The target is an alpha/beta hydrolase from Alteromonadaceae, or possibly one domain of it. The site is a beta strand available for backbone pairing, flanked by helices and loops that carry hydrophobic side chains.

Target sequence: MTTVIFSHGKESGPWGSKITTLSNVASDVGFDVISVDYQDLPSPEDRITRLVDTVEAQGNEVILVGSSMGGYVSLVAAERVSARGLFLLAPALYMPSYEVQEYNYTGKTSVIHGWNDDVIPVSHSIDYAKLRNSQLLLLEDGHRLSKSMFAISPFFRNWLHPFTLN

Starting minibinder sequence: DDDDDVEVEVEFDLDDRGRRRMTVTLRRLPPDVDILEIIRSLISAFGGPSYAEVFFRPDPSGDGMNLTITFFSDDDDDDDDD

Backbone model:
Amino acid sequence: MTTVIFSHGKESGPWGSKITTLSNVASDVGFDVISVDYQDLPSPEDRITRLVDTVEAQGNEVILVGSSMGGYVSLVAAERVSARGLFLLAPALYMPSYEVQEYNYTGKTSVIHGWNDDVIPVSHSIDYAKLRNSQLLLLEDGHRLSKSMFAISPFFRNWLHPFTLN
Amino acid sequence: DDDDDVEVEVEFDLDDRGRRRMTVTLRRLPPDVDILEIIRSLISAFGGPSYAEVFFRPDPSGDGMNLTITFFSDDDDDDDDD
Repeated sequence: MTTVIFSHGKESGPWGSKITTLSNVASDVGFDVISVDYQDLPSPEDRITRLVDTVEAQGNEVILVGSSMGGYVSLVAAERVSARGLFLLAPALYMPSYEVQEYNYTGKTSVIHGWNDDVIPVSHSIDYAKLRNSQLLLLEDGHRLSKSMFAISPFFRNWLHPFTLN
Repeated sequence: DDDDDVEVEVEFDLDDRGRRRMTVTLRRLPPDVDILEIIRSLISAFGGPSYAEVFFRPDPSGDGMNLTITFFSDDDDDDDDD
């Protein structure tokens, strides 16, 4: 059994509109879902620890989904817990103040980023996808991806489907 | 043309919903090429895509990178074929 675990961004919460929509997709496909609440933890490094602890407490294999800072948290945790897959929304990668600057996760990964993002440069996701040969979906949108769920939801559903086959 | 050149292939078609689609394949890109500049140029050339699927694959020779980008328009563009 696989659990899909969601990690929200720096100034959001566990049930914002993107996570609510994508968690419903994961549930409809047949996965158990957890959305971790990090609102008490400003440090991305402390958030990584909470995510790893959450994975270890439930015992199932995991797919990690993260937005912005939650993308960084999910990527770093994915290597440590050997996640089955990783799905990243405008991830905050290569940010100078973050401790981890080299990313070694090699599992199935999709990266989603708006090409008008003025918070996290889209070049960071392009650089990561080039390094790891990750699937990359770029959209006419900003950091919040607020206009793009029409494309992201079916993309996520299709990306999840192979994991249901074992 | 066969040993040192970037190979470029461009294909235009329609997807299964009749939306315009442009697929660009670039082979053997040098490692120092500005991928974002290429993507921004292709966005401009396509004329307002809604999203793009991007795939990187190492060139089998061990030098350079192969890049496939597929651009899609939104249904609300109202571009027709007449």

All structures and binding changes here are computed, not measured. The binder has 82 residues, so every residue numbered above 100 belongs to the target.

Initially, the binder's third strand runs alongside the target strand, with backbone hydrogen bonds joining Ser50 to Glu140, Ala52 to Leu138 and Val54 to Leu136. The binder's first helix rests against target Trp115, Val122, Ile126 and Leu138. Each design is made from, and compared with, the best design so far.

## Design 1: positions 43 and 54

If the binder is given arginine in place of Ile43 and leucine in place of Val54, it is predicted to bind worse. Arg43, on the first helix, keeps the contact with target Trp115 and adds a salt bridge to Glu140, while Leu54 retains valine's strand contacts. Binder Ile39 moves from Leu138 to Trp115, Leu36 leaves Val122 and Pro49 leaves Trp115. Disturbed packing may outweigh the salt bridge, but neither swap is isolated.

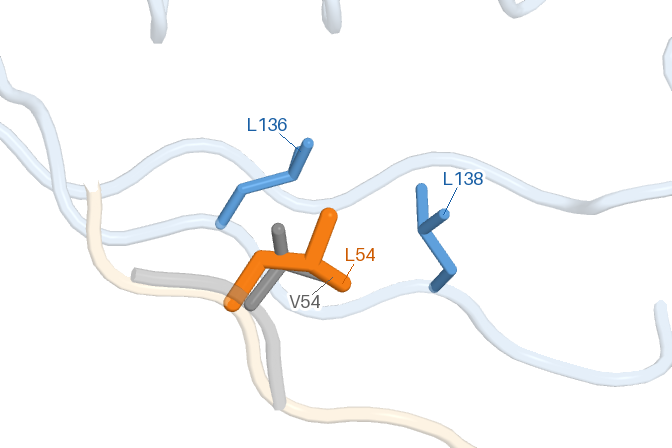
Leucine (orange, new) in place of Val54 (gray, old), with target Leu136 and Leu138 (blue). The close-ups each come from a single predicted structure, whose polar contacts are dashed; the text goes by what most predictions agree on, which may be fewer bonds.

## Design 2: positions 53 and 56

With proline in place of Glu53 and serine in place of Phe56, predicted affinity turns out far lower. Glu53 only grazes the target, whereas Phe56 lies against Ala129 and Lys130 of a target helix. The variant cannot be placed reliably, so its contacts are unknown. Proline may distort the strand, and serine offers little of the ring's nonpolar surface.

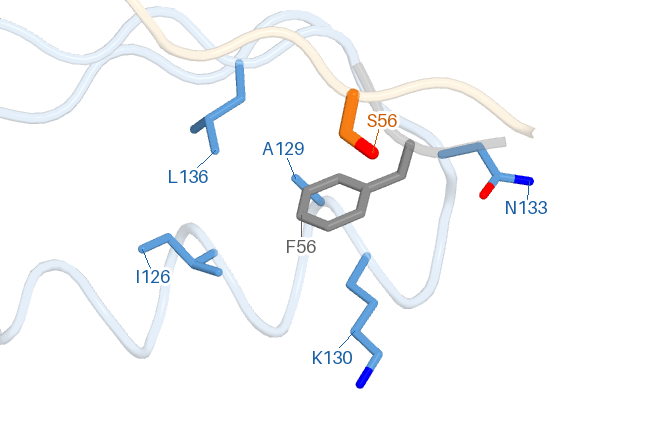
Serine in place of Phe56, laid onto the earlier pose, with target Ile126, Ala129 and Lys130.

## Design 3: position 52

This variant has valine in place of Ala52, and the computed verdict is strongly destabilizing for binding. Valine keeps the backbone bond to target Leu138 and adds packing against it. Binder Ile35 and Glu53 also gain contacts, while Pro49 loses Trp115. These mostly favorable-looking changes do not explain so large a drop.

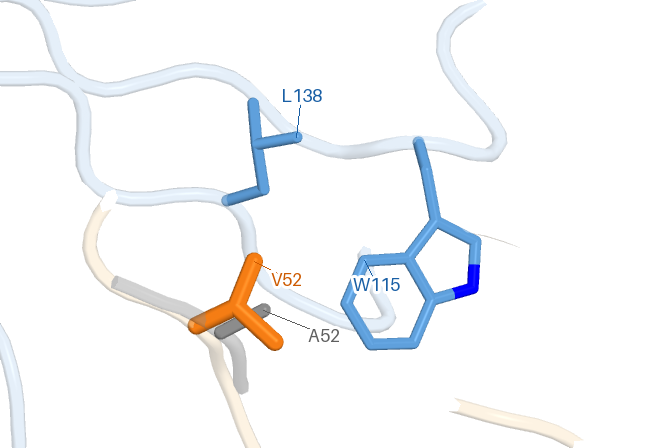
Valine in place of Ala52, with target Trp115 and Leu138.

## Design 4: position 51

As a result of asparagine in place of Tyr51, modelled affinity decreases sharply. The tyrosine ring covers target Leu137, Leu139 and Ala151, but the short, polar asparagine finds no lasting partner on this hydrophobic patch. The binder shifts, and its Ser50 loses the backbone bond to Glu140, suggesting that cover on this patch helps hold the strand in position.

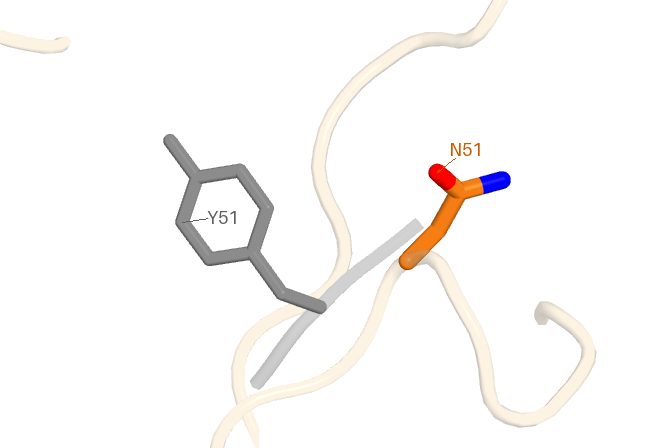
Asparagine in place of Tyr51, with the old binder laid onto the new pose.

## Design 5: position 50

Given glycine in place of Ser50, the binder is expected to bind far worse. The backbone bond to target Glu140 disappears and the strand slips, so that Leu138 pairs with binder Val54 instead of Ala52. Glycine can form the same backbone bonds as serine, but its flexibility probably makes it a poor anchor for the start of a strand.

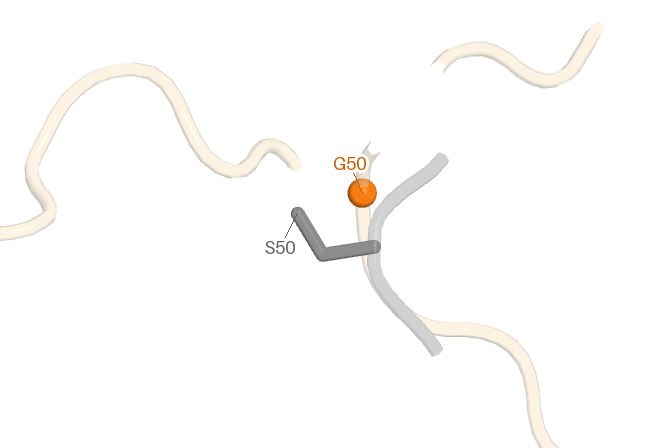
Glycine in place of Ser50, with the old binder laid onto the new pose.

## Design 6: positions 53 and 56

Computed affinity with phenylalanine in place of Glu53 and aspartate in place of Phe56 turns out much lower. No dependable binding arrangement emerges. Trading the ring beside target Ala129 and Lys130 for a short, charged group may cost more than a new ring at position 53 can return, although the two effects cannot be separated.

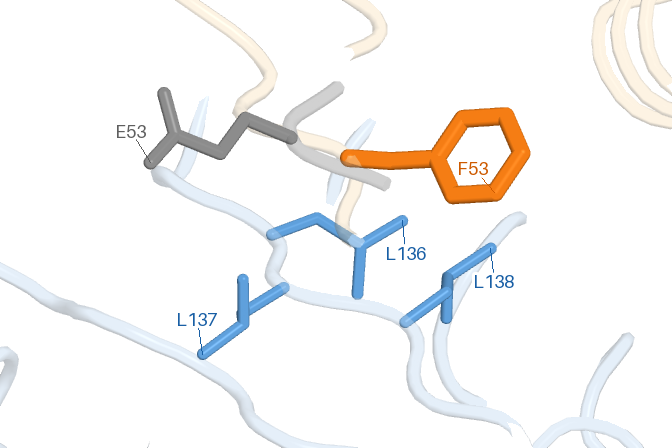
Phenylalanine in place of Glu53, with target Leu136, Leu137 and Leu138.

## Design 7: positions 56 and 65

The swaps are glutamate in place of Phe56 and asparagine in place of Met65, and the predicted verdict is strongly destabilizing for binding. Phe56 and Met65, the latter on the binder's fourth strand, both lean against target Lys130. The variant's placement is uncertain. Although glutamate could pair with lysine's charge, the lysine's hydrocarbon stem may be better served by nonpolar neighbors.

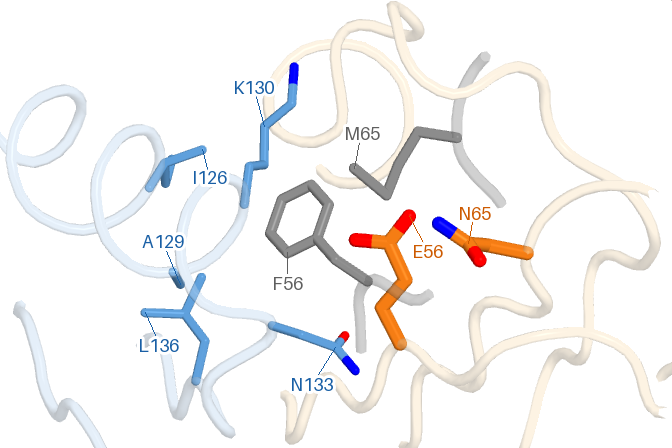
Glutamate in place of Phe56 and asparagine in place of Met65, with target Ile126, Ala129 and Lys130.

## Design 8: positions 51 and 53

As a result of alanine in place of Tyr51 and leucine in place of Glu53, predicted affinity increases. Ala51 gives up the ring's packing and only brushes the target. Leu53, however, settles against target Gln135, Leu137 and Phe155, where glutamate makes little contact. Hydrophobic cover of Leu137 thus moves along the same face of the binder strand, which may explain why losing tyrosine is tolerated here, unlike in design 4. The gain belongs to the pair, and both swaps are carried forward in the best design so far.

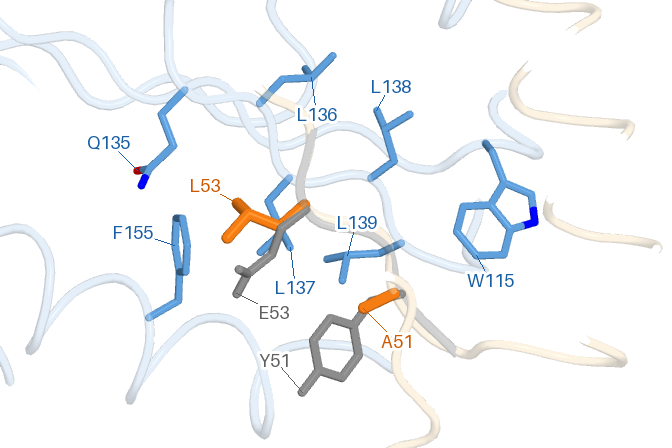
Alanine in place of Tyr51 and leucine in place of Glu53, with target Gln135, Leu137, Leu139 and Phe155.

## Design 9: positions 52 and 54

If the binder receives valine in place of Ala52 and leucine in place of Val54, it is predicted to bind worse. Both keep their backbone bonds, and Val52 reaches target Trp115, but binder Pro49 loses Trp115 and Leu36 loses Val122. Extra bulk on this face of the strand may displace the neighboring loop and helix.

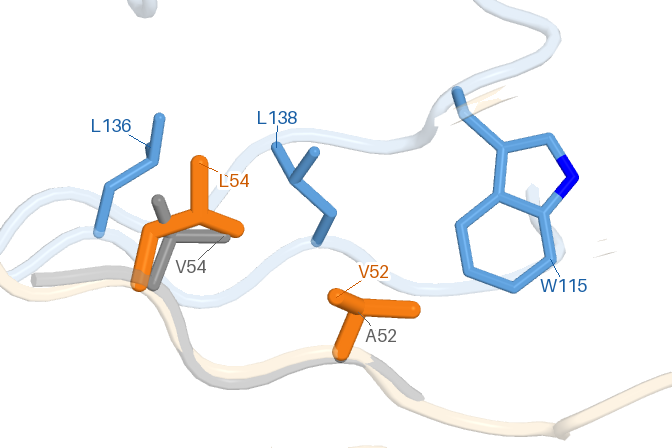
Valine in place of Ala52 and leucine in place of Val54, with target Trp115, Leu136 and Leu138.

## Design 10: position 56

With tyrosine in place of Phe56, modelled affinity turns out far lower. The ring still meets target Ala129 and Lys130, and the residue gains packing and a backbone bond with Leu136. Yet the strand changes register: binder Val54 pairs with Leu138, and Ser50 releases Glu140. The added hydroxyl seems hard to accommodate in the original arrangement.

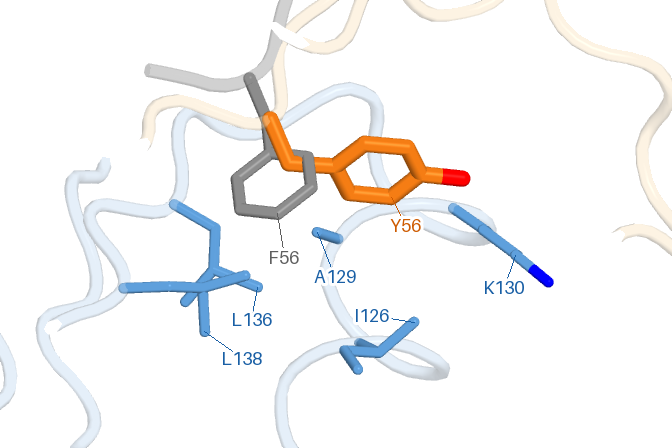
Tyrosine in place of Phe56, with the old binder laid onto the new pose beside target Ala129, Lys130 and Leu136.

## Design 11: position 39

This variant carries valine in place of Ile39, and the computed verdict is strongly destabilizing for binding. Isoleucine reaches from the first helix to target Leu138, whereas the shorter valine touches Trp115. Binder Leu36 also leaves Val122 and Ile126 for Trp115, and Pro49 loses its contact there. Isoleucine's extra length apparently helps seat the helix.

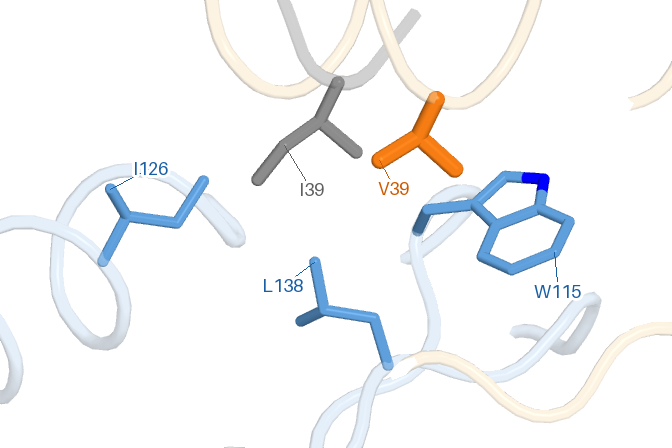
Valine in place of Ile39, with target Trp115, Ile126 and Leu138.

## Design 12: position 52

As a result of valine in place of Ala52, now alone on the binder carrying Ala51 and Leu53, predicted affinity decreases. The backbone bond to target Leu138 survives, and Val52 gains Trp115 as Pro49 loses it. The same loss accompanies designs 3 and 9, suggesting that the branched side chain interferes with the loop's packing.

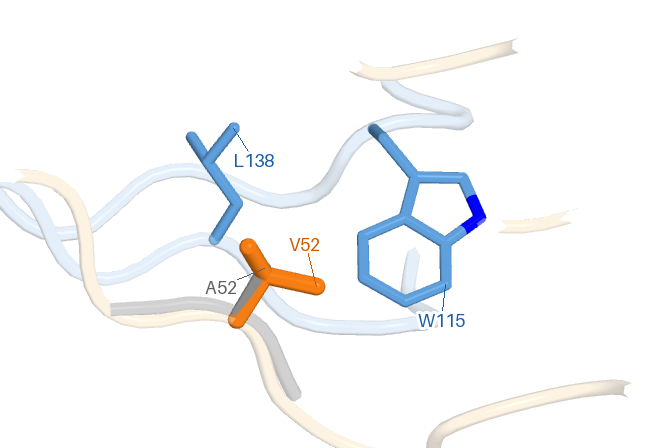
Valine in place of Ala52, beside target Trp115 and Leu138.

## Design 13: position 52

Given proline in place of Ala52, the binder is expected to bind worse. Proline has no amide hydrogen to donate, which probably explains why pairing with target Leu138 is lost. The binder shifts, with Pro52 touching and hydrogen bonding to Trp115 instead. Binder Pro31, Leu36 and Ile39 come away from Lys130, Val122 and Leu138, respectively.

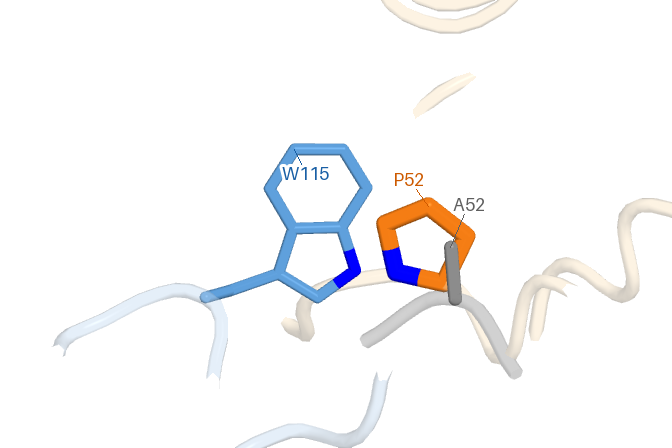
Proline in place of Ala52, with the old binder laid onto the new pose beside target Trp115.

## Design 14: position 75

With glycine in place of Asp75, computed affinity turns out about unchanged. The position lies in the binder's acidic tail, and neither residue makes sustained contact with the target, consistent with the small effect. The swap is not kept.

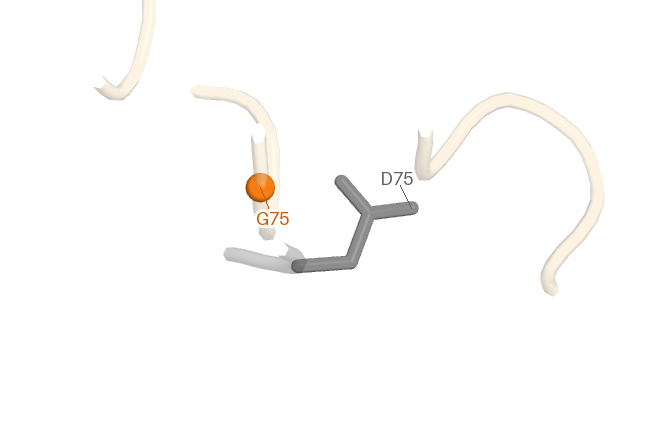
Glycine in place of Asp75, with no target residue near enough to draw.

## Design 15: position 56

The swap is glutamine in place of Phe56, and the predicted verdict is destabilizing for binding. Glutamine stays against target Lys130 and hydrogen bonds to the backbone of Ile126, but loses Ala129. The polar bond appears insufficient to replace the ring's broad nonpolar contact.

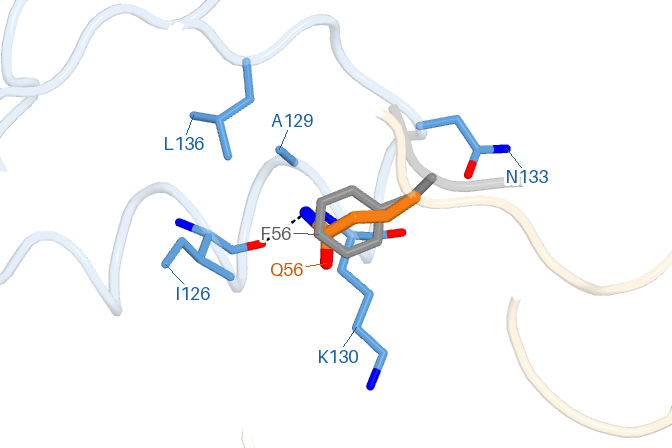
Glutamine in place of Phe56, with target Ile126, Ala129 and Lys130.

## Design 16: positions 32 and 52

As a result of alanine in place of Asp32 and valine in place of Ala52, modelled affinity decreases sharply. Val52 again takes over target Trp115 from Pro49, and Val54 loses its packing against Leu138. Loop position 32 has no persistent target contact before or after, so direct contacts do not reveal its part in the drop.

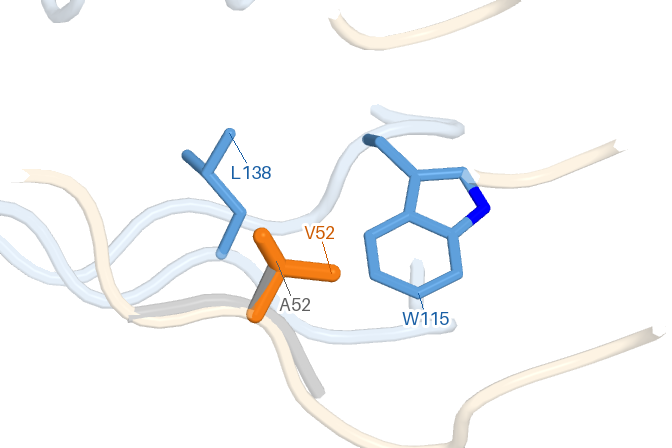
Valine in place of Ala52, near target Trp115 and Leu138.

## Design 17: positions 52 and 53

If the binder is given histidine in place of Ala52 and phenylalanine in place of Leu53, it is predicted to bind far worse. His52 loses the backbone bond to target Leu138, while Phe53 meets Leu139 and Ala151 rather than leucine's partners. Binder Phe55 takes over Leu137 and Phe155, and Ser50 releases Glu140. Together, the larger side chains seem to push the strand out of register.

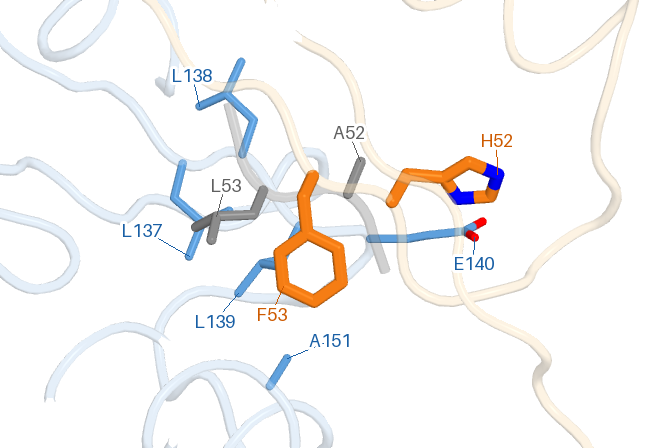
Histidine in place of Ala52 and phenylalanine in place of Leu53, with the old binder laid onto the new pose beside target Leu138, Leu139 and Ala151.

## Design 18: position 50

With tyrosine in place of Ser50, predicted affinity turns out higher. Tyr50 preserves the backbone bond to target Glu140 and lays its ring against Phe150. Unlike glycine, tyrosine suits a beta strand, and it probably helps by adding aromatic contact while leaving the pairing intact. The swap is kept.

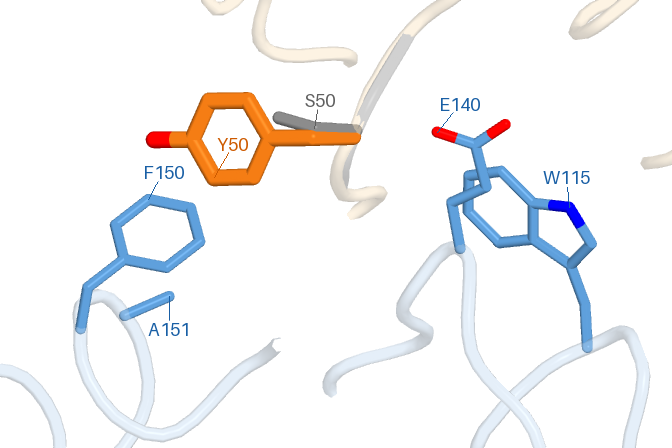
Tyrosine in place of Ser50, with target Trp115, Glu140, Phe150 and Ala151.

## The resulting binder

Design 18 is the best overall, with tyrosine in place of Ser50, alanine in place of Tyr51 and leucine in place of Glu53. It is predicted to bind far better than the starting design, and its interface is modelled with confidence.

Final sequence: DDDDDVEVEVEFDLDDRGRRRMTVTLRRLPPDVDILEIIRSLISAFGGPYAALVFFRPDPSGDGMNLTITFFSDDDDDDDDD

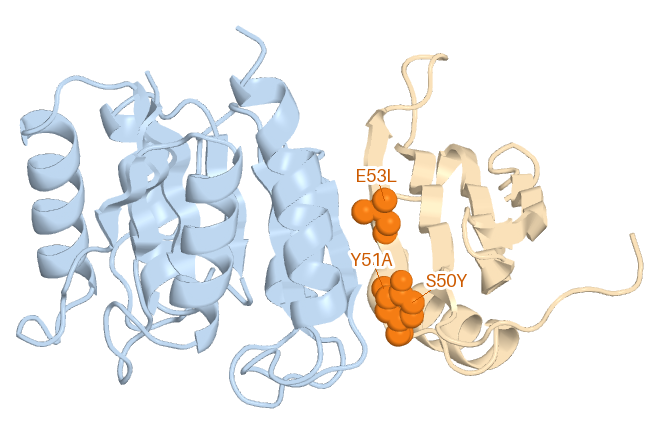
The final complex, with the target pale blue, the binder pale orange and side chains that differ from the start as orange spheres.

## What the target wants

The predictions favor a binder strand held in register, with positions 50, 52 and 54 paired to target Glu140, Leu138 and Leu136. Along it, they favor tyrosine at 50 to reach Phe150, a small alanine at 52, and leucine at 53 against Leu137 and Phe155, accompanied by alanine at 51. Valine is retained at 54, although leucine is tried there only alongside other swaps. Position 56 does best with phenylalanine's nonpolar ring against Ala129 and Lys130, with binder Met65 also against that lysine.

On the binder's helix, the favored arrangement has isoleucine at 39 reaching Leu138, while Ile35, Leu36 and Ile43 cover target Ile126, Val122 and Trp115. Binder Pro49 also rests on Trp115, Arg40 hydrogen bonds to that residue's backbone, and the backbone of Pro31 bonds to Lys130.

The predictions disfavor glycine at 50, bulk or proline at 52, a shorter side chain at 39, polar replacements at 56 (even tyrosine), and asparagine at 51 while 53 remains glutamate. Added contacts appear useful when the strand pairing and the surrounding packing survive them.